# A nanobody against a bacterial MaoC-like domain protein

Target, a MaoC-like domain-containing protein from Bacteria: MTAETLAVGSQLPEHRFGPIDAAAVRCYAEASGDANPIHVDAGAAKAIGLDGPIVQGMLLMGLVDSALAAWLPQARCDKLSSRFALPVAVGSPVTVAARVVRLDSPEGRRRVTLRIFVRDGADKVVALAEAVLTG

Starting nanobody: QVQLVESGGGLVQAGGSLRLSCAASGSTFEFIEMGWYRQAPGKQRELVATILFFGDTDYADSVKGRFTISRDNAKNTVYLQMNSLKPEDTAVYYCRHEAVEGYRERDYWGQGTQVTVSS

The two are predicted to dock like this:
């Protein structure tokens, strides 16, 4: 799929990930250096009012980046903005879906703006992202 | 139920300015896109401006440079600053908010506010 084949309103194919288990979350914590115990220690998560450990927000954005590369492999992502609406429990699957909301050709190069939803296993929107891609 | 309430319309002389606002009530849902549309008598409703959640804007060519859309996400409110108004801008202005309600995207429309620009 290329930016040239898209129109405003186009829905991109959904990407399904997960479940994101404790091993994946620990691996991400070690690789990223994120020492926050709410991702790996149930007691720490419960101390701040969560039901258990939650998936790192930046792990979710890594999944979004993977979906972008799959949808538009030749495009450059110039900007990715995100808002985390709900925590994602360790052990949950997620899906990443996108729709084209802007499309223009500044300086002759195709530019696409995607509205991206990350949903949990209950289909609730847990994160909103917007990506600007060129090419 | 979500209700959109427009305000700020009225009568103004050509060259003047108005500021429209549209606030959502009765909702805790996040509005992902907000916008303004207008409809003149005998014409189809047309897009005036949109603004995305993170602030990216788009404008109809007829209003570029004269109108500015903005939003306040904490108040679920969208604004339209209209400068250098022309008689051709006379219309009922409607706000639109697109929201996510759980797993569903949904459009909400205001009832409109009249803008009249006299020569």
């Amino acid at each position: 799929m290329t930016a040239e084949t898209l129109a405003v309103g186009s829905q991109l194919p959904e990407h399904r990930f997960g479940p994101i288990d404790a091993a994946a979350v620990r691996c991400y914590a070690e690789a990223s250096g994120d020492a926050n115990p709410i991702h790996v220690d149930a007691g720490a998560a419960k101390a701040i009012g969560l039901d258990g450990p939650i998936v790192q927000g930046m792990l979710l954005m890594g999944l979004v980046d993977s979906a972008l590369a799959a949808w538009l492999p030749q495009a450059r992502c110039d900007k990715l903005s995100s808002r985390f609406a709900l925590p994602v429990a360790v052990g949950s699957p997620v899906t990443v879906a996108a729709r084209v909301v802007r499309l223009d050709s500044p300086e002759g190069r195709r530019r696409v703006t995607l509205r991206i939803f990350v949903r949990d296993g209950a289909d609730k929107v847990v994160a909103l992202a917007e990506a600007v891609l060129t090419g | 139920q979500v209700q959109l309430v427009e305000s700020g319309g009225g009568l103004v002389q050509a060259g003047g300015s108005l500021r429209l606002s549209c606030a959502a009530s009765g909702s805790t849902f996040e509005f992902i896109e907000m916008g303004w549309y207008r409809q003149a008598p005998g014409k189809q409703r047309e897009l005036v401006a949109t603004i995305l959640f993170f602030g990216d804007t788009d404008y109809a060519d007829s209003v570029k440079g004269r109108f500015t859309i903005s939003r306040d996400n904490a108040k679920n409110t969208v604004y339209l600053q209209m400068n250098s108004l022309k008689p051709e801008d006379t219309a009922v202005y409607y706000c639109r908010h697109e929201a996510v309600e759980g797993y569903r995207e949904r459009d909400y429309w205001g009832q409109g506010t009249q803008v009249t620009v006299s020569s």

Both chains are numbered sequentially, so the nanobody positions are not in an antibody numbering scheme. Structures and verdicts alike come from computation; no binding has been measured.

The target site is mostly a strand surface rich in arginine: Arg83, Arg99, Arg102, Arg115 and Arg119. Among these lie nonpolar Phe117 and Leu128 and acidic Glu130, with a loop at Asp123, Lys124 and Val125 alongside. In the starting model, the binder's CDR1 places Glu30 by Arg83 and Ile32 over Arg115, Phe117 and Leu128. CDR2 covers the Ser81–Arg83 and Leu128–Glu130 stretches and reaches Arg102. CDR3 brings Glu98 and Glu105 to Arg99 and Arg115, while Val100 meets Phe117 and Val125.

## 1. F53M + V100L + Y103N

In CDR2, Phe53 touches target Arg83 and Leu128, and its backbone hydrogen-bonds to Glu130. In CDR3, Val100 sits on Phe117 and Val125, and Tyr103 on Asp123.

Predicted affinity is higher, and this candidate becomes the current lead. Met53 keeps all of Phe53's contacts, Leu100 adds Leu128, and the Asn103 side chain hydrogen-bonds to the backbone of Asp123 and Val125. The larger Leu100 and polar Asn103 plausibly help, but the three mutations cannot be separated.

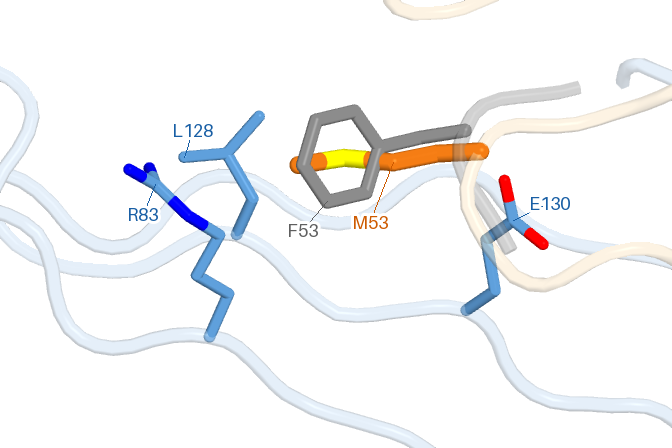
F53M, with the old side chain in gray, the new one in orange and target residues Arg83, Leu128 and Glu130 in blue. Here and below, any dashes link polar atoms that lie close in one sampled model; the discussion ignores those that don't recur across predictions.

## 2. L52I

Leu52, in CDR2, lies against target Arg102 and Glu130.

The mutation is predicted to be severely damaging, so the lead stays. Ile52 keeps Glu130 but loses Arg102, and neighboring Thr50 loses its hydrogen bond to that arginine. Leucine and isoleucine match in size and polarity, so the loss may come from side-chain shape; the contacts only partly explain so large a drop.

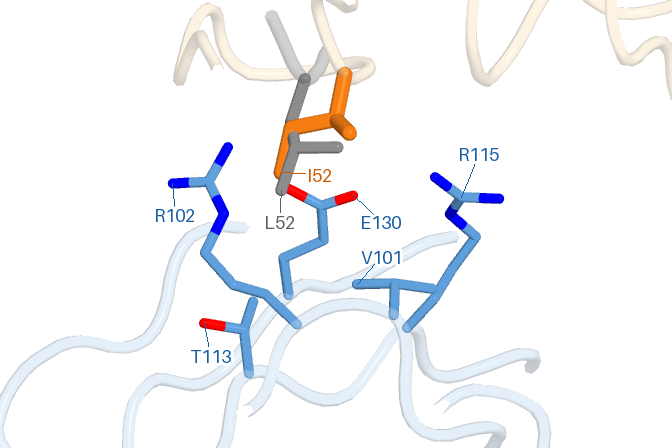
L52I beside target residues Val101, Arg102, Thr113, Arg115 and Glu130.

## 3. M53L + L100V + N103Y

This candidate restores the starting residues at 100 and 103 and puts leucine at 53. In the lead, Met53 touches target Arg83 and Leu128, Leu100 covers Phe117, Val125 and Leu128, and Asn103 hydrogen-bonds around Arg119, Asp123 and Val125.

It is predicted to bind more weakly, and the lead is kept. Leu53 no longer reaches Arg83, Val100 loses Leu128, and Tyr103 swaps its hydrogen bonds for contact with Asp123 and Lys124. Lost nonpolar contact and polar pairing could both contribute; the shares are unknown.

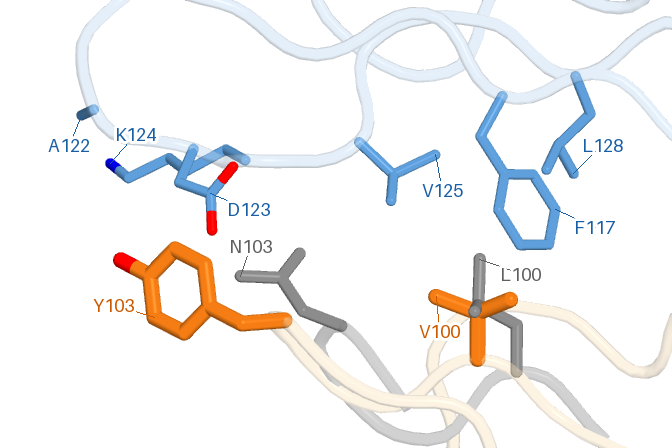
N103Y and L100V near target residues Phe117, Ala122, Asp123, Lys124, Val125 and Leu128.

## 4. I51V + M53Q + F54L

All three lie in CDR2. Ile51 makes only marginal contact with target Arg102, Met53 touches Arg83 and Leu128, and Phe54 spreads over Ser81, Ser82, Arg83 and Glu130.

The modelled interface deteriorates sharply, leaving the lead unchanged. The prediction offers no reliable placement for this variant, so its contacts cannot be compared. Polar Gln53 facing Leu128 is one possible cause, but nothing here isolates it.

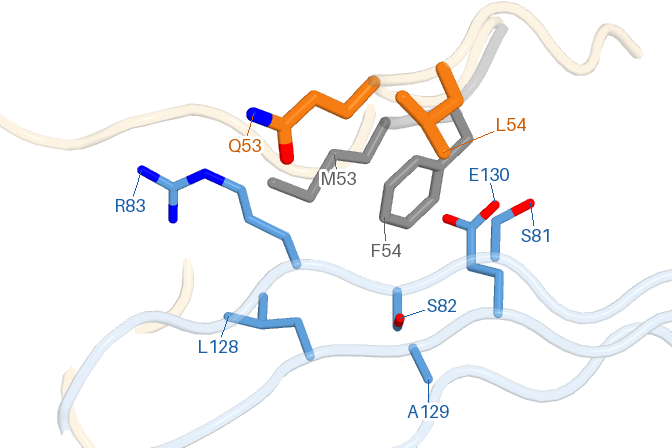
F54L and M53Q, the variant laid onto the earlier design's pose, with target residues Ser81, Ser82, Arg83, Leu128, Ala129 and Glu130.

## 5. L100R

Leu100, in CDR3, rests on target Phe117, Val125 and Leu128, an entirely nonpolar set.

Predicted affinity is lower, and the lead remains. Arg100 still touches the same three residues, while Asn103 loses its backbone hydrogen bond to Arg119. A likely reason is polarity: a charged side chain suits this nonpolar patch less well than leucine does.

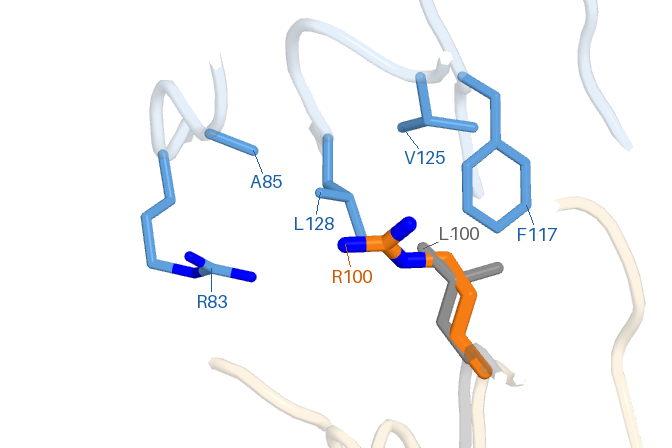
L100R against target residues Arg83, Ala85, Phe117, Val125 and Leu128.

## 6. I32P + T57H + E98L

Ile32 in CDR1 covers target Arg115, Phe117 and Leu128. Thr57 in CDR2 hydrogen-bonds to Arg102 through its backbone, and Glu98 in CDR3 forms salt bridges with Arg99 and Arg115.

The combination is predicted to be tolerated, with affinity about level, and the lead is not replaced. Pro32 keeps only Leu128, His57 hardly meets Arg102, and Leu98 lies against Arg115 and Phe117. New nonpolar contact at Phe117 may offset the lost charge pairing, though the three effects are entangled.

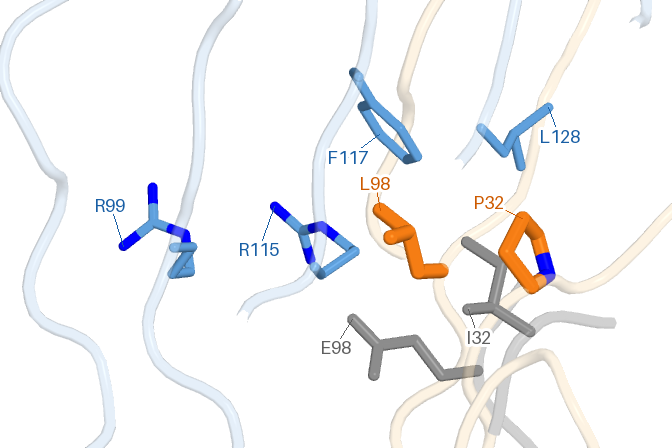
E98L and I32P around target residues Arg99, Arg115, Phe117 and Leu128.

## 7. D58G

Asp58, at the far end of CDR2, touches target Arg102.

Predicted affinity is essentially unchanged, and the lead stays in place. Gly58 has no side chain and hardly meets Arg102. The likely inference is that Asp58 adds little, since other CDR2 residues also engage that arginine.

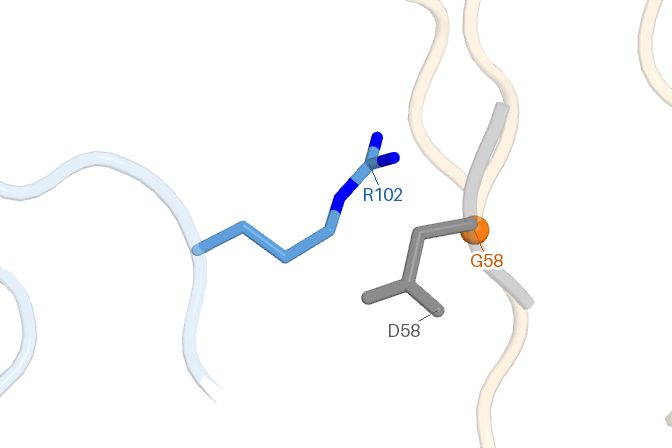
D58G next to target residue Arg102.

## 8. L100N

Position 100 is tested again, with Leu100 still on target Phe117, Val125 and Leu128.

This candidate is predicted to bind much more weakly; the lead holds. Asn100 touches only Phe117, and Asn103 loses its hydrogen bonds to Arg119 and Val125. Asparagine is shorter than arginine as well as polar, which fits the loss of nonpolar contact here.

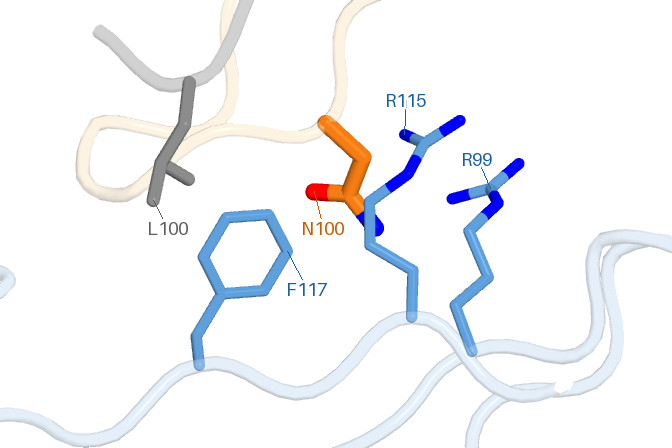
L100N, the old binder laid onto the new pose, with target residues Arg99, Arg115 and Phe117.

## 9. F54L + N103K + E105Y

Phe54 covers target Ser81, Ser82, Arg83 and Glu130. Asn103 hydrogen-bonds at Arg119, Asp123 and Val125, and Glu105 pairs with Arg99 and Arg115 while touching Phe117.

The set is predicted to be strongly damaging, so the lead carries on. Leu54 keeps its neighbors, Lys103 forms salt bridges with target Glu14 and Asp123, and Tyr105 still contacts Arg99, Arg115 and Phe117. However, Tyr105 has no negative charge for the two arginines, a plausible but unisolated cause.

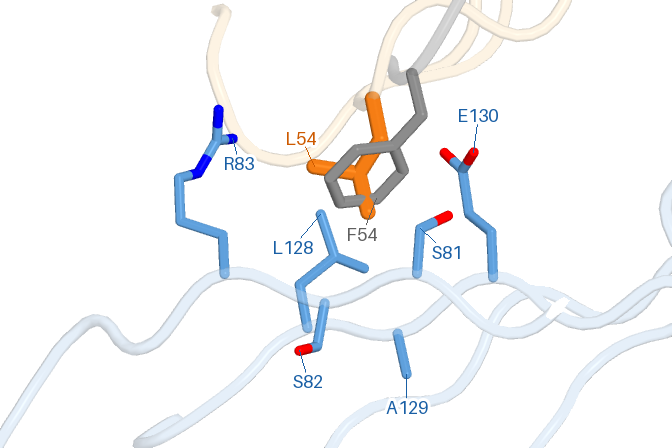
F54L over target residues Ser81, Ser82, Arg83, Leu128, Ala129 and Glu130.

## 10. T57Q

Thr57 in CDR2 meets target Arg102 through a backbone hydrogen bond.

The modelled interface holds steady, neither better nor worse, and the lead is retained. Gln57 makes the same bond. Because the backbone supplies it, the side chain probably matters little for this contact.

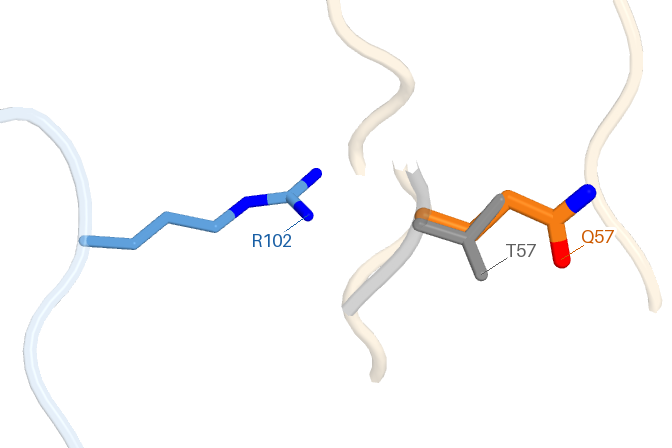
T57Q beside target residue Arg102.

## 11. I32D + T50E + E105Y

Ile32 covers target Arg115, Phe117 and Leu128. Thr50 hydrogen-bonds to Arg102, and Glu105 pairs with Arg99 and Arg115 while touching Phe117.

Predicted affinity falls steeply; the lead is unchanged. Asp32 has no lasting contact and Tyr105 keeps only Arg115, although Glu50 gains a salt bridge with Arg102. Losing nonpolar contact at 32 and charge at 105 may outweigh that gain, but the mutations came together.

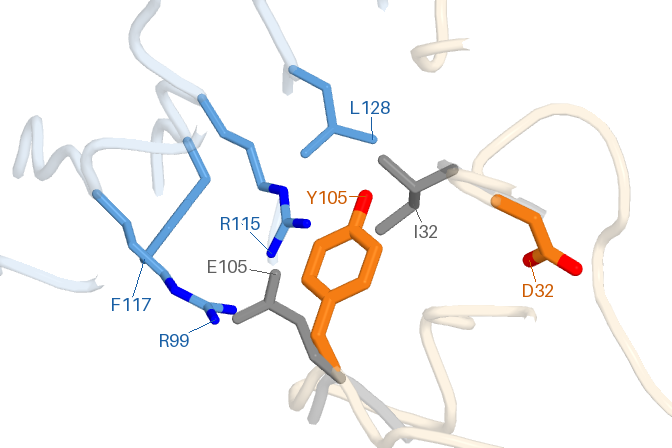
E105Y and I32D with target residues Arg99, Arg115, Phe117 and Leu128.

## 12. F54I

Phe54, in CDR2, lies over target Ser81, Ser82, Arg83 and Glu130.

The mutation is predicted to be neutral, and the lead does not change. Ile54 shifts to Lys79, Leu80, Ser81, Glu130 and Val132 and adds a backbone hydrogen bond to Glu130. Elsewhere, Glu30 loses its salt bridge with Arg83. A bulky aliphatic side chain apparently can stand in for the aromatic ring.

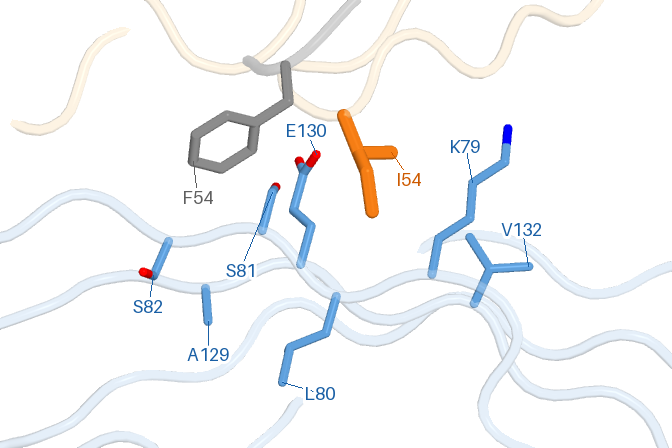
F54I among target residues Lys79, Leu80, Ser81, Ser82, Ala129, Glu130 and Val132.

## 13. I51L

Ile51, at the start of CDR2, has only slight contact with target Arg102.

This candidate is predicted to bind more weakly, so the lead persists. Leu51 has no lasting target contact, and Thr50 and Asp56 each lose a hydrogen bond to Arg102. Size and polarity barely change, so the effect may be indirect, through these neighbors.

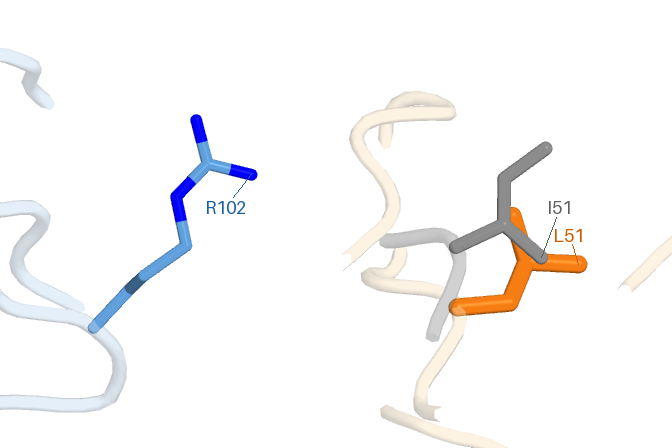
I51L near target residue Arg102.

## 14. I32L

Ile32, in CDR1, touches target Arg115, Phe117 and Leu128.

The mutation is predicted to be advantageous, and the I32L candidate becomes the current lead. Yet Leu32 contacts only Arg115, and Glu33 loses its salt bridge with that residue. The listed contacts therefore do not explain the gain; they show only that a nonpolar side chain is kept.

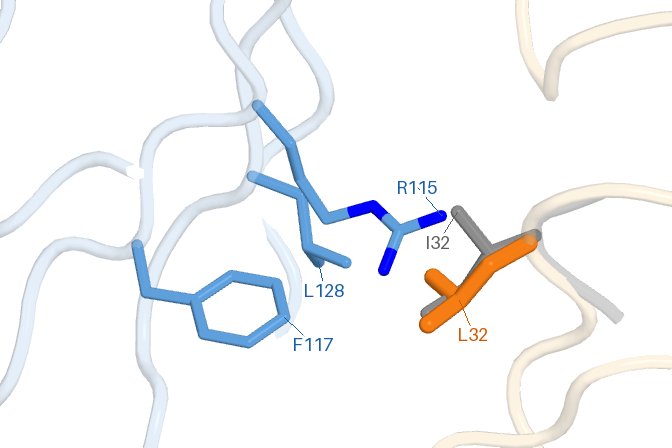
I32L facing target residues Arg115, Phe117 and Leu128.

## 15. E30I + L52I + F54A

In the new lead, Glu30 forms a salt bridge with target Arg83, Leu52 touches Arg102 and Glu130, and Phe54 covers Ser81, Ser82, Arg83, Ala129 and Glu130.

The modelled interface deteriorates, and the lead is kept. Ile30 touches Arg83 and Ala85 without a charge to pair, Ile52 keeps both contacts, and Ala54 retains only a backbone hydrogen bond to Glu130. The small Ala54 leaves much surface uncovered, a likely contributor among three.

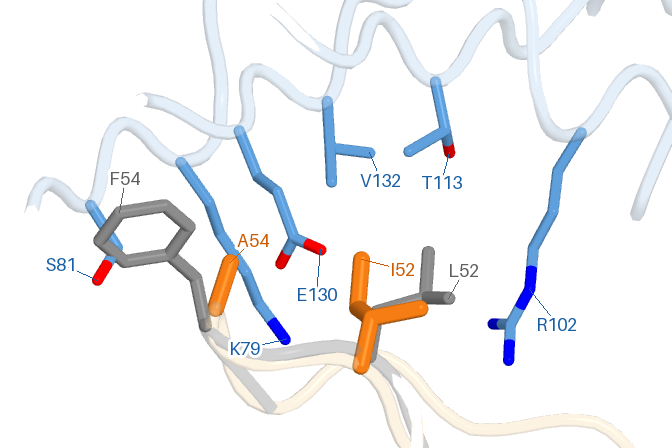
F54A and L52I, the old binder laid onto the new pose, with target residues Lys79, Ser81, Arg102, Thr113, Glu130 and Val132.

## 16. F54A

Here position 54 changes alone, starting from the same broad Phe54 contact across target Ser81–Arg83, Ala129 and Glu130.

Predicted affinity is lower, and the lead stands. Ala54 has backbone hydrogen bonds to Lys79 and Glu130 but no side-chain packing. Lost bulk is the probable reason, consistent with the larger Ile54 being tolerated in the earlier lead.

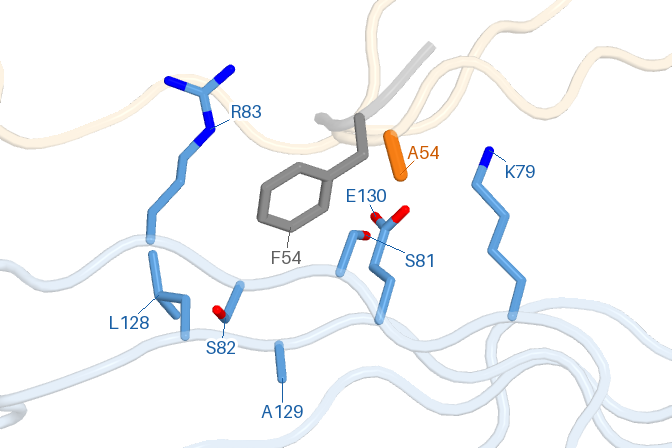
F54A over target residues Lys79, Ser81, Ser82, Arg83, Leu128, Ala129 and Glu130.

## 17. T50G + L52Y + T57V

These CDR2 residues all meet target Arg102: Thr50 by a hydrogen bond, Leu52 by packing that also includes Glu130, and Thr57 through its backbone.

The combination is predicted to be damaging, leaving the lead as it was. Gly50 and Val57 have no lasting contact, and Tyr52 keeps only Arg102. Weaker polar engagement of Arg102 may be responsible, but no single mutation can be blamed.

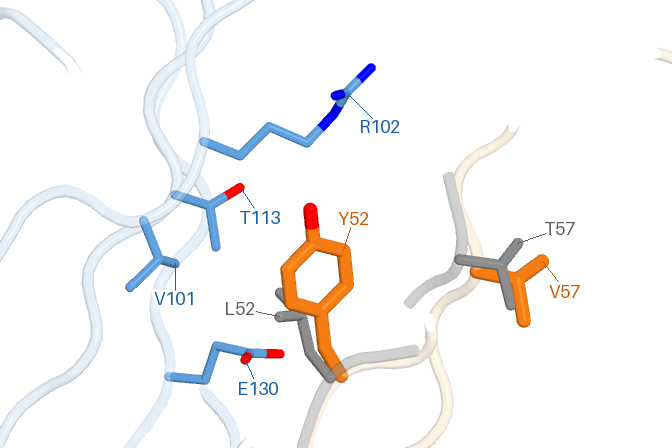
L52Y and T57V around target residues Val101, Arg102, Thr113 and Glu130.

## 18. L52I

This mutation returns, now alongside Leu32. Leu52 again touches target Arg102 and Glu130.

It is predicted to bind more weakly, and the lead is not replaced. Ile52 keeps both contacts, so they do not explain the result. Side-chain shape remains a possible reason.

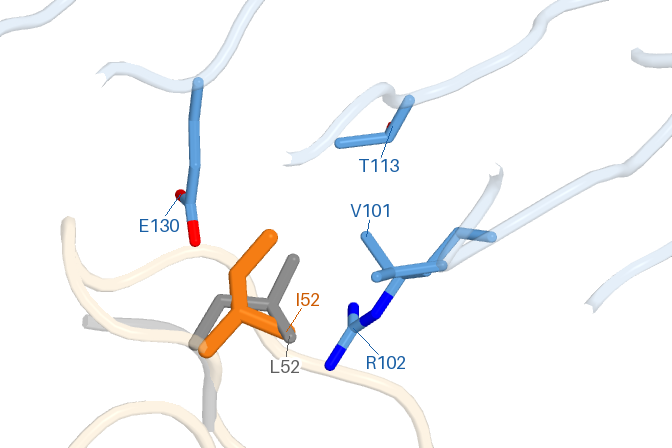
L52I with target residues Val101, Arg102, Thr113 and Glu130.

## The final design

The best candidate overall is the lead set by I32L. It differs from the start by I32L + F53M + V100L + Y103N, and its predicted affinity is higher.

Final design: QVQLVESGGGLVQAGGSLRLSCAASGSTFEFLEMGWYRQAPGKQRELVATILMFGDTDYADSVKGRFTISRDNAKNTVYLQMNSLKPEDTAVYYCRHEALEGNRERDYWGQGTQVTVSS

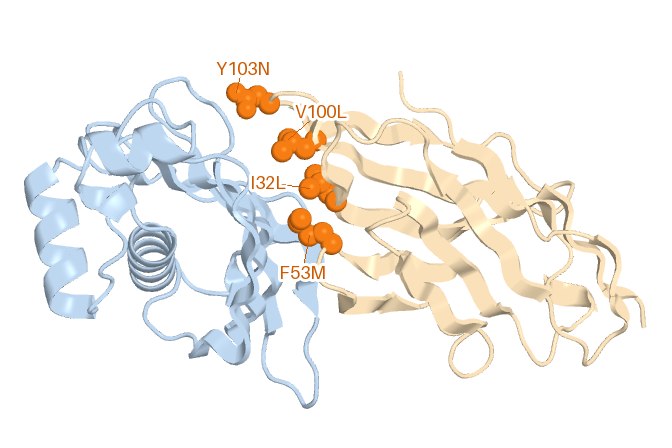
The whole final complex, target in pale blue and binder in pale orange, with the side chains that differ from the start as orange spheres.

## What this target wants from a binder

The predictions favor a nonpolar side chain at binder position 100, over target Phe117 and Val125. Leucine is the best seen; arginine and asparagine each lower predicted affinity on their own. Position 54 needs bulk over the Ser81–Arg83 and Glu130 surface: phenylalanine and isoleucine score alike, while alanine is worse. Leucine there appears only in damaging combinations, so its own effect is unknown.

Leu52 is worth keeping, since isoleucine is unfavorable in both leads, for reasons the contacts leave open. Leu32 is favored over isoleucine, again without a clear contact-based reason. Ile51 is also best left alone, despite its slight contact.

The target's arginines suit acidic partners. Glu105 pairs with Arg99 and Arg115, and both candidates with tyrosine there do much worse, though always with other mutations. Glu30 and Glu98 also form salt bridges, but the evidence on replacing them is mixed in with other changes; leucine at 98 is tolerated in one combination. Met53 and Asn103 belong to the favored set, with their separate contributions unresolved.

Positions 57 and 58 look more permissive: T57Q and D58G are each predicted to be neutral. The main things to avoid are polar or charged side chains at 100, a small residue at 54, and isoleucine at 52.